# Minibinder substitutions against a Sulfurimonas DUF309 protein

A glutamate sits among aromatic and aliphatic side chains on a largely helical face of the target, a DUF309 domain-containing protein from Sulfurimonas. A 74-residue minibinder covers this site, mainly with its first and third helices.

Target sequence: MSEHKKQLDSFIENLKNKNFYDAHEDIELLWFKRRFEDSDEIKLLKGFINASVSFELYKKGKVEASKKVWQTYLKYRELIHKIDSPHLYMYNLIIEEIQSIKEAQDKIG

Starting binder: MKEKFKPNDTPEDRIVKRLAAAMLVFFAGDRKALEELMREMIRNGEVDYLKEVARMLDDGDDQKEFLRIVKELE

Structure prediction before any mutation:
């Protein structure tokens, strides 16, 4: 299993368990290793970083900061339509999970 | 928002953990914690990594503000 896939698996598992700080660290490490690539895929990873930060801020009661960072995620999420990657299936699963978490938060208030 | 270093962390792991903490405290508005992290990284010669955090922020006011703080402490 590639190291990239291992870190994506860890990221989505941490999202599912609501360990958003750990998810944030997973995805930052992945972005950091590839940070000099000029690609839409790496910009999508930046989006995932911002989603995990948004969820952690919400969990800590920083609702307005969470909303701001969520908008950054939404901006970079749109790059999913431009990406050609062996990891595309996993990125779509991650987007689905992020959407599910956001909807659950919105129902609670 | 504290880093949790482990005994087998690589230097890269430790840098990433500091960067992750810096981004969170920045948006949380914890200016004391942010400046403490930034000063530690500057003392360690890691200011270029702080500038890398700015690249994870949206292009605009947040990135500019983060970099402004780094410059004041540098």
């Amino acid at each position: 299993m590639s190291e990239h896939k291992k870190q994506l698996d860890s990221f989505i598992e941490n999202l599912k368990n609501k360990n958003f700080y750990d998810a944030h660290e997973d995805i930052e490490l992945l972005w950091f290793k590839r940070r000099f690539e000029d690609s839409d895929e790496i910009k999508l990873l930046k989006g995932f970083i911002n989603a995990s930060v948004s969820f952690e801020l919400y969990k800590k009661g920083k609702v307005e900061a969470s909303k701001k960072v969520w908008q950054t995620y939404l901006k970079y999420r749109e790059l999913i339509h431009k990406i050609d990657s062996p990891h595309l299936y996993m990125y779509n699963l991650i987007i689905e999970e992020i959407q599910s978490i956001k909807e659950a938060q919105d129902k609670i208030g | 928002m504290k880093e949790k270093f482990k005994p087998n962390d690589t230097p890269e792991d430790r840098i990433v953990k500091r960067l992750a903490a810096a981004m969170l405290v920045f948006f949380a508005g914890d200016r004391k914690a942010l400046e403490e992290l930034m000063r530690e990284m500057i003392r360690n010669g890691e200011v270029d990594y702080l500038k890398e955090v700015a690249r994870m922020l949206d292009d605009g006011d947040d990135q500019k503000e983060f970099l402004r703080i780094v410059k004041e402490l540098e």

All structures and changes in binding are computed predictions, unconfirmed by measurement. Each design is compared with the parent sequence, meaning the best so far. Residues belong to the binder unless marked as the target's.

## A20E+D58P

Predicted binding goes down with A20E+D58P. In helix 1, A20 makes only a backbone hydrogen bond to target E28. E20 keeps it and adds packing and a hydrogen bond to target H24, but brings negative charge close to target E25 and E28. In the loop after helix 3, P58 still touches target T72 but loses the salt bridge to target K75. Either change could be responsible.

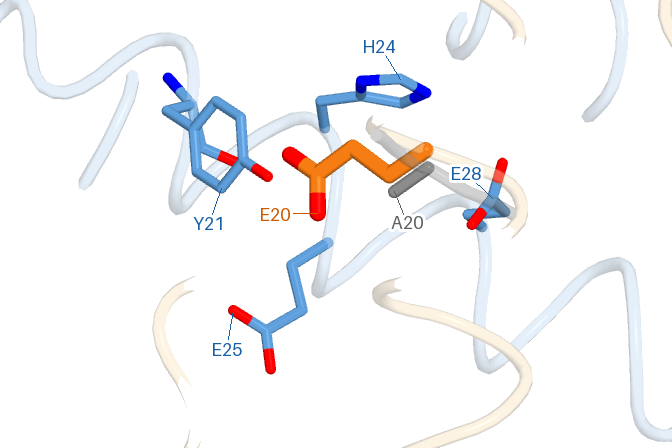
A20E, with the old side chain gray, the new one orange, and target Y21, H24, E25 and E28 blue. In every panel, a dashed line is a polar contact in that particular model; some don't hold up in repeat predictions, and the text doesn't count them.

## L24H+D58Q

Modelled affinity for L24H+D58Q declines from the parent sequence. L24, in helix 1, rests against target Y21, H24, V53, E56 and L57. Histidine gains a hydrogen bond to target H24 but leaves target L57. Q58 trades the salt bridge for a hydrogen bond to target Y76, and backbone bonds to target E28, K46 and N50 disappear. The two substitutions' effects cannot be separated.

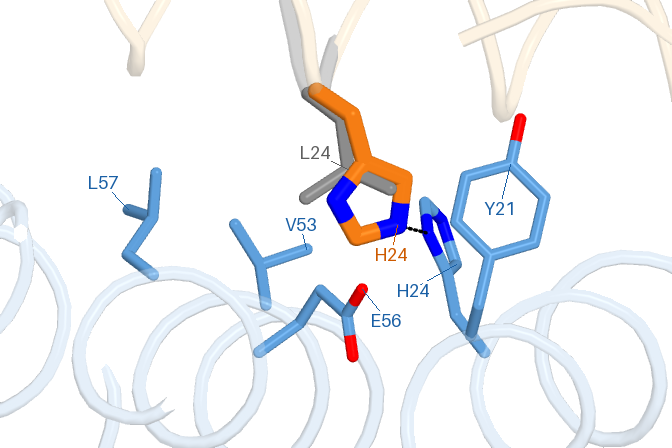
L24H beside target Y21, H24, V53, E56 and L57.

## A20L+D62L

The binder is changed by A20L+D62L, and a large predicted impairment follows. L20 presses against target H24, E25 and E28 without alanine's backbone bond, while L62, in helix 4, gives up the salt bridge to target K68. Backbone bonds to target K46 and N50 also go. Crowding and the lost charge pair are both plausible causes.

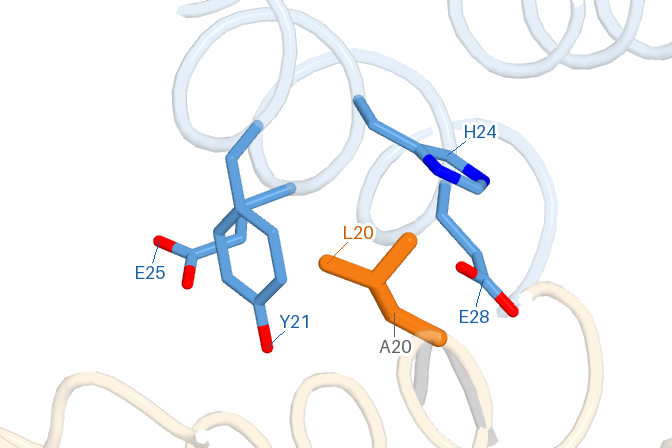
A20L beside target Y21, H24, E25 and E28.

## L24K+D58P

Computed affinity following L24K+D58P turns out far lower. The binder cannot be placed reliably, so its new contacts are unknown. Lysine may suit leucine's partly hydrophobic patch poorly, and proline removes a charge while constraining the loop.

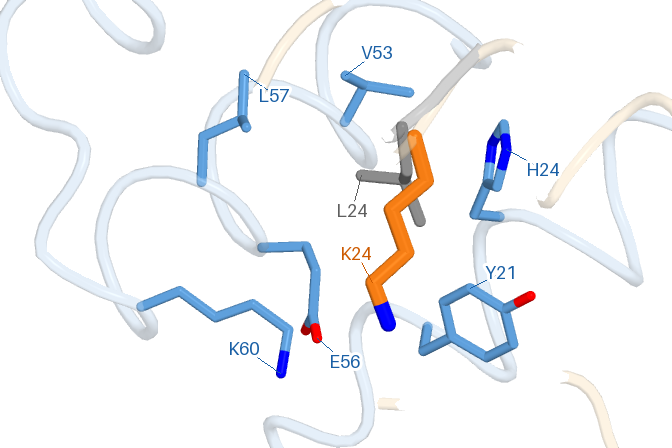
L24K, laid onto the earlier design's pose, beside target Y21, H24, V53, E56, L57 and K60.

## M23R+M56W

My read on M23R+M56W is a predicted gain in affinity. In helix 1, M23 lies against target I49 and V53, whereas R23 forms a salt bridge with target E28, plausibly compensating a charge that the binder covers. In helix 3, M56 touches target E28, W31 and I49. W56 instead meets target W31, F32 and R35, and its backbone bond moves from target N50 to K46. This design cannot divide the credit, and both substitutions carry forward.

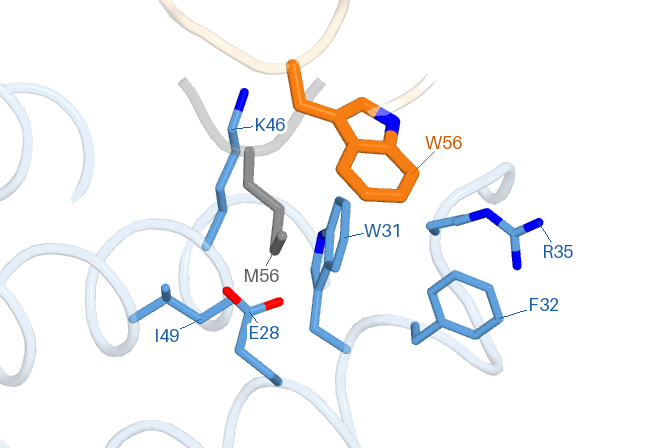
M56W beside target E28, W31, F32, R35, K46 and I49.

## V53Y

Once V53Y is made, the modelled interaction is strengthened. V53, in helix 3, has no lasting contact with the target. The longer tyrosine reaches target E28, packing against it and forming a hydrogen bond, which probably suits a carboxylate in hydrophobic surroundings. D58 also gains a hydrogen bond to target N50. V53Y joins the parent sequence.

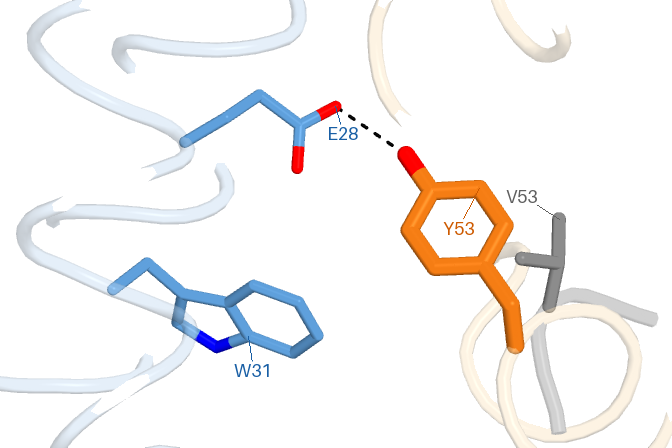
V53Y beside target E28 and W31.

## K17R+L24E

Predicted binding stays put with K17R+L24E. In helix 1, R17 adds a salt bridge to lysine's packing against target E25. E24 loses leucine's contact with target L57 but hydrogen bonds to target H24. The effects may cancel or both be small, and neither substitution is kept.

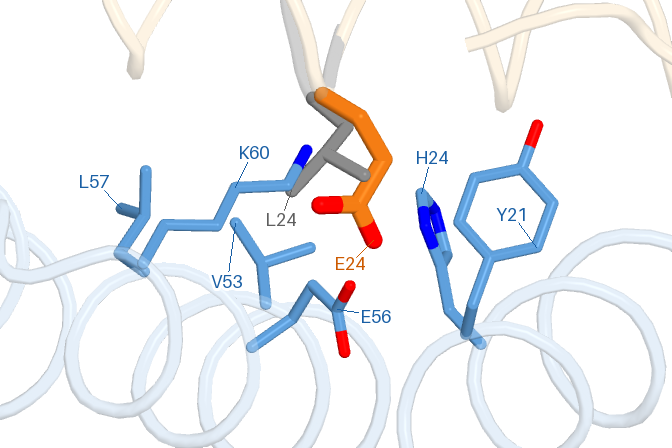
L24E beside target Y21, H24, V53, E56, L57 and K60.

## L19F+D62E

Expected affinity for L19F+D62E falls below that of the parent sequence. F19, in helix 1, keeps leucine's contact with target F32 and adds target E28, while E62 preserves the salt bridge to target K68. Elsewhere, D13, K17 and A20 lose contacts with target L29, E25 and H24, respectively. The larger ring may shift the helix, although D62E could also contribute.

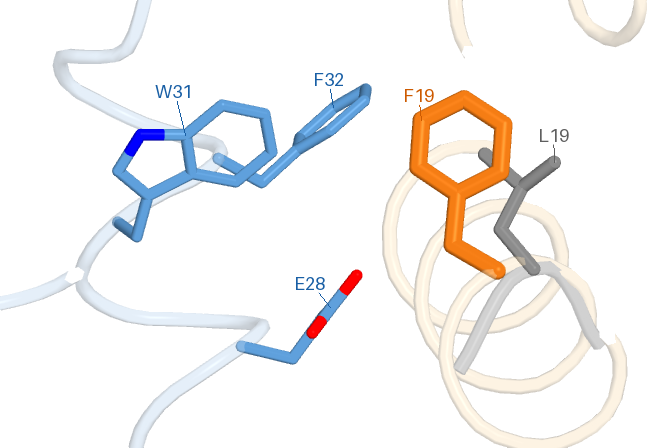
L19F beside target E28, W31 and F32.

## W56M

W56M restores the starting methionine, with no net effect on predicted binding. Like tryptophan, it lies against target W31, R35 and F36 and keeps the backbone bond to target K46. The indole ring thus seems dispensable, which points to M23R for the earlier gain. The parent sequence retains W56.

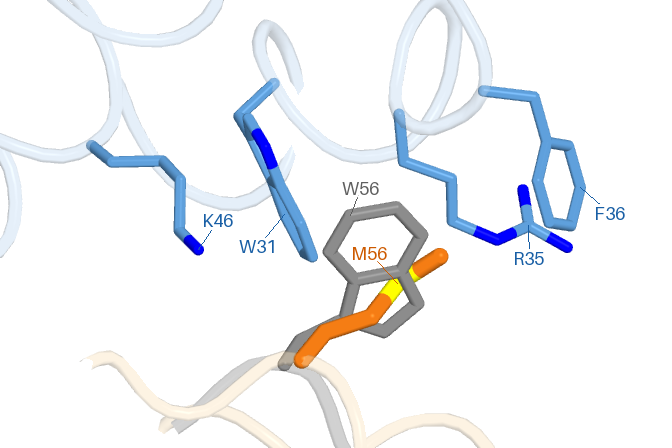
W56M beside target W31, R35, F36 and K46.

## E3V+W56M

Computed affinity following E3V+W56M turns out higher. E3, in the N-terminal loop, only grazes target Y21 and E25, and V3 makes no persistent contact. The other changes match W56M alone, including new packing of E52 against target R35 and F36 and of Y53 against target W31. E3V therefore appears to make the difference. The contacts do not explain why, though removing an acid near target E25 may ease repulsion. Both substitutions carry forward.

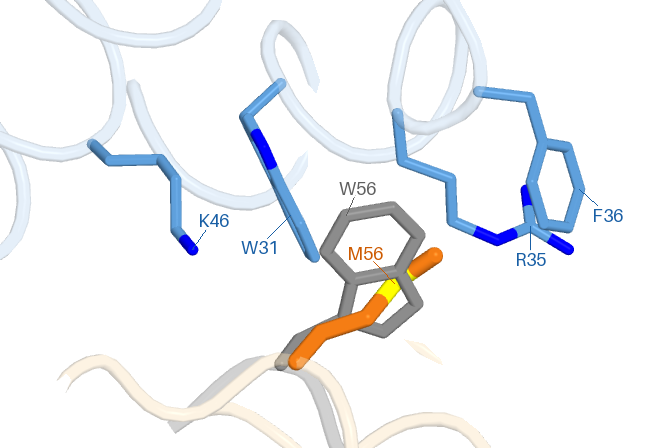
W56M, made together with E3V, beside target W31, R35, F36 and K46.

## A28R+D62P

A28R+D62P reads as a predicted loss in affinity. A28, in helix 1, only brushes target L57 and K62. R28 packs against both, bringing a positive side chain beside a lysine. P62 loses the salt bridge to target K68 and may disturb helix 4. Either substitution could account for the loss.

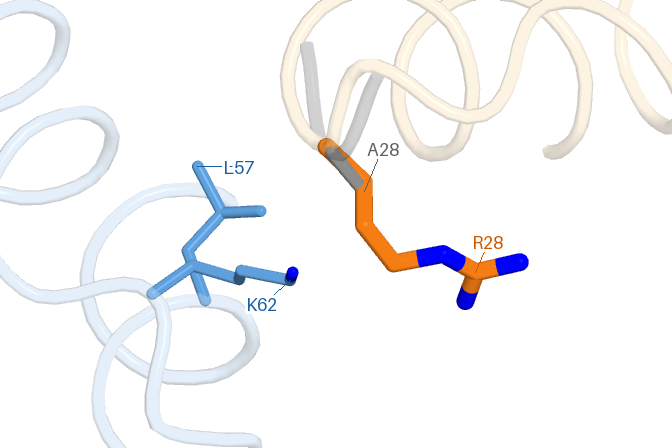
A28R beside target L57 and K62.

## D13L+D59I

Once D13L+D59I is made, the modelled interaction is preserved. In helix 1, L13 touches target L29 as aspartate does. Loop residue 59 stays peripheral, skimming target K68 and now T72. The added hydrophobic surface seems to offer little and is not kept.

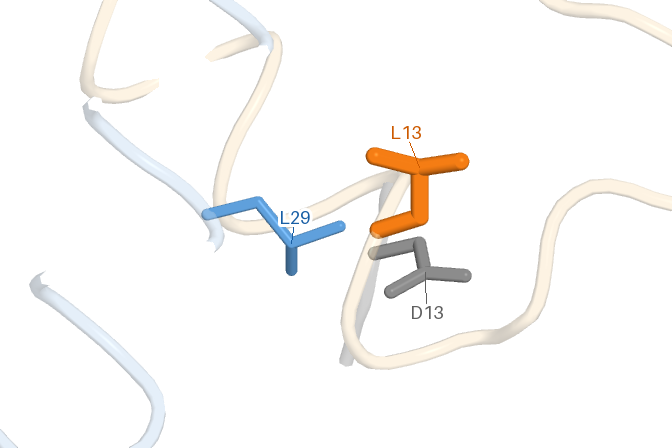
D13L beside target L29.

## D13E

Predicted binding holds steady with D13E. The longer acid keeps the same contact with target L29 and finds no new partner, so the parent sequence stands.

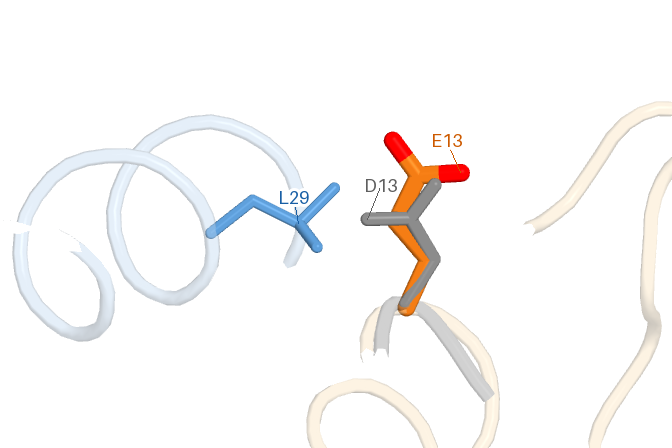
D13E beside target L29.

## D13E+R55E

Expected affinity for D13E+R55E shows no real departure from the parent sequence. E13 again touches target L29. Position 55, in helix 3, has no stable target contact here as either arginine or glutamate, which probably explains why reversing its charge is tolerated. Neither substitution is kept.

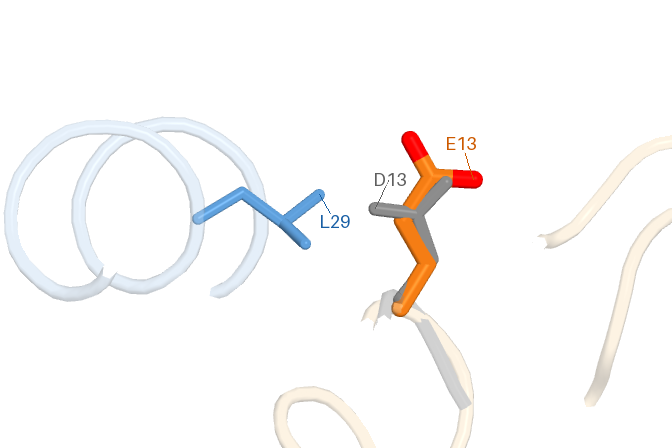
D13E, made together with R55E, beside target L29.

## V16A+F27Q

Helix 1 is changed by V16A+F27Q, with no net effect on computed binding. A16 loses valine's contact with target E28 but keeps target L29 and F32. Q27 retains phenylalanine's contact with target V69 and adds target V53 and L57, while E12 gains a salt bridge to target R35. Gains and losses may balance, and the parent sequence stands.

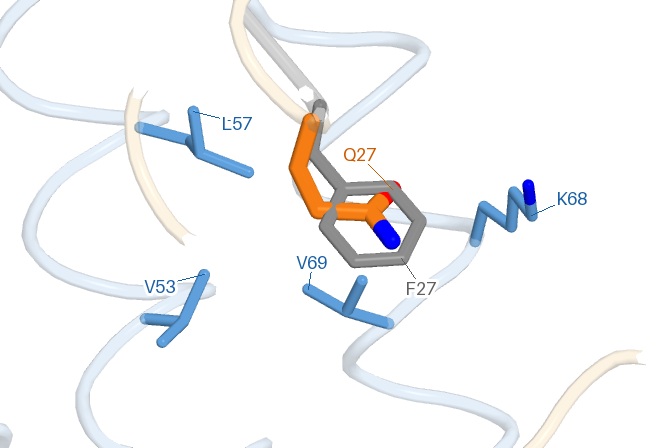
F27Q beside target V53, L57, K68 and V69.

## F27D

Predicted affinity following F27D turns out essentially unchanged. D27 touches target L57 instead of V69, so the ring seems unnecessary. R23 also exchanges its salt bridge to target E28 and its packing against target I49 for a hydrogen bond to target N50, suggesting that it has an alternative arrangement. F27D is not kept.

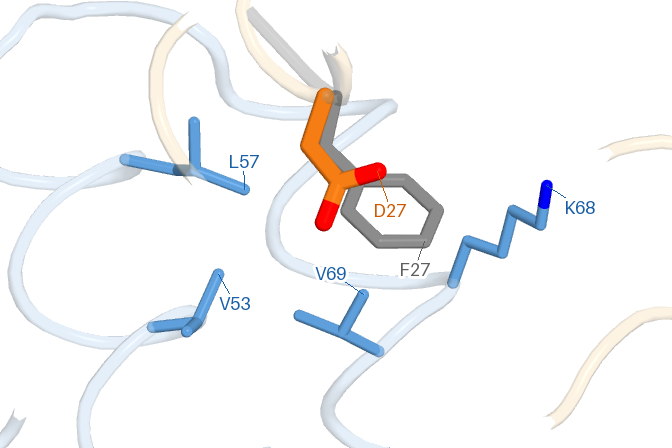
F27D beside target V53, L57, K68 and V69.

## E3V+M23R+V53Y

The best design overall comes from the E3V+W56M step and differs from the start by E3V+M23R+V53Y. It is predicted to bind far better than the start, with a confidently modelled interface.

Final binder: MKVKFKPNDTPEDRIVKRLAAARLVFFAGDRKALEELMREMIRNGEVDYLKEYARMLDDGDDQKEFLRIVKELE

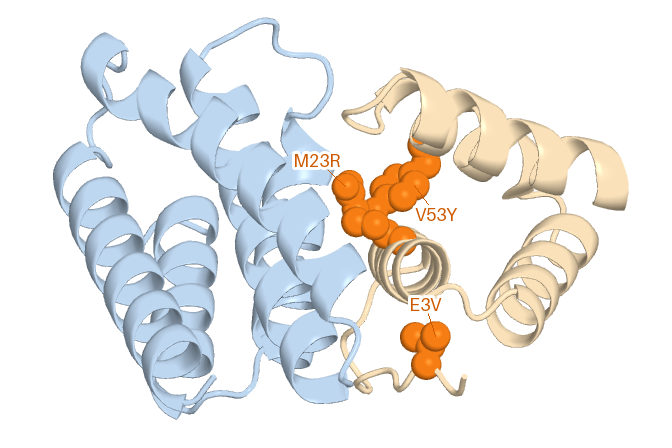
The whole final complex, with the target pale blue, the binder pale orange, and side chains that differ from the start as orange spheres.

The predictions favor giving target E28 long partners that donate hydrogen bonds: arginine at binder position 23 and tyrosine at 53. Around them, the favored design has a small residue at 20, leucine at 24 against target Y21 and L57, and methionine at 56 against target W31, where tryptophan also serves. D58 and D62 pair with target K46 and K68, and valine is preferred to glutamate at 3. Positions 13, 27, 55 and 59 tolerate the changes tried.

The predictions argue against bulky or acidic residues at 20, phenylalanine at 19, histidine or lysine at 24, arginine at 28, and removing the acids at 58 and 62. Each of these cautions rests on paired substitutions, so the cost of any one alone remains uncertain.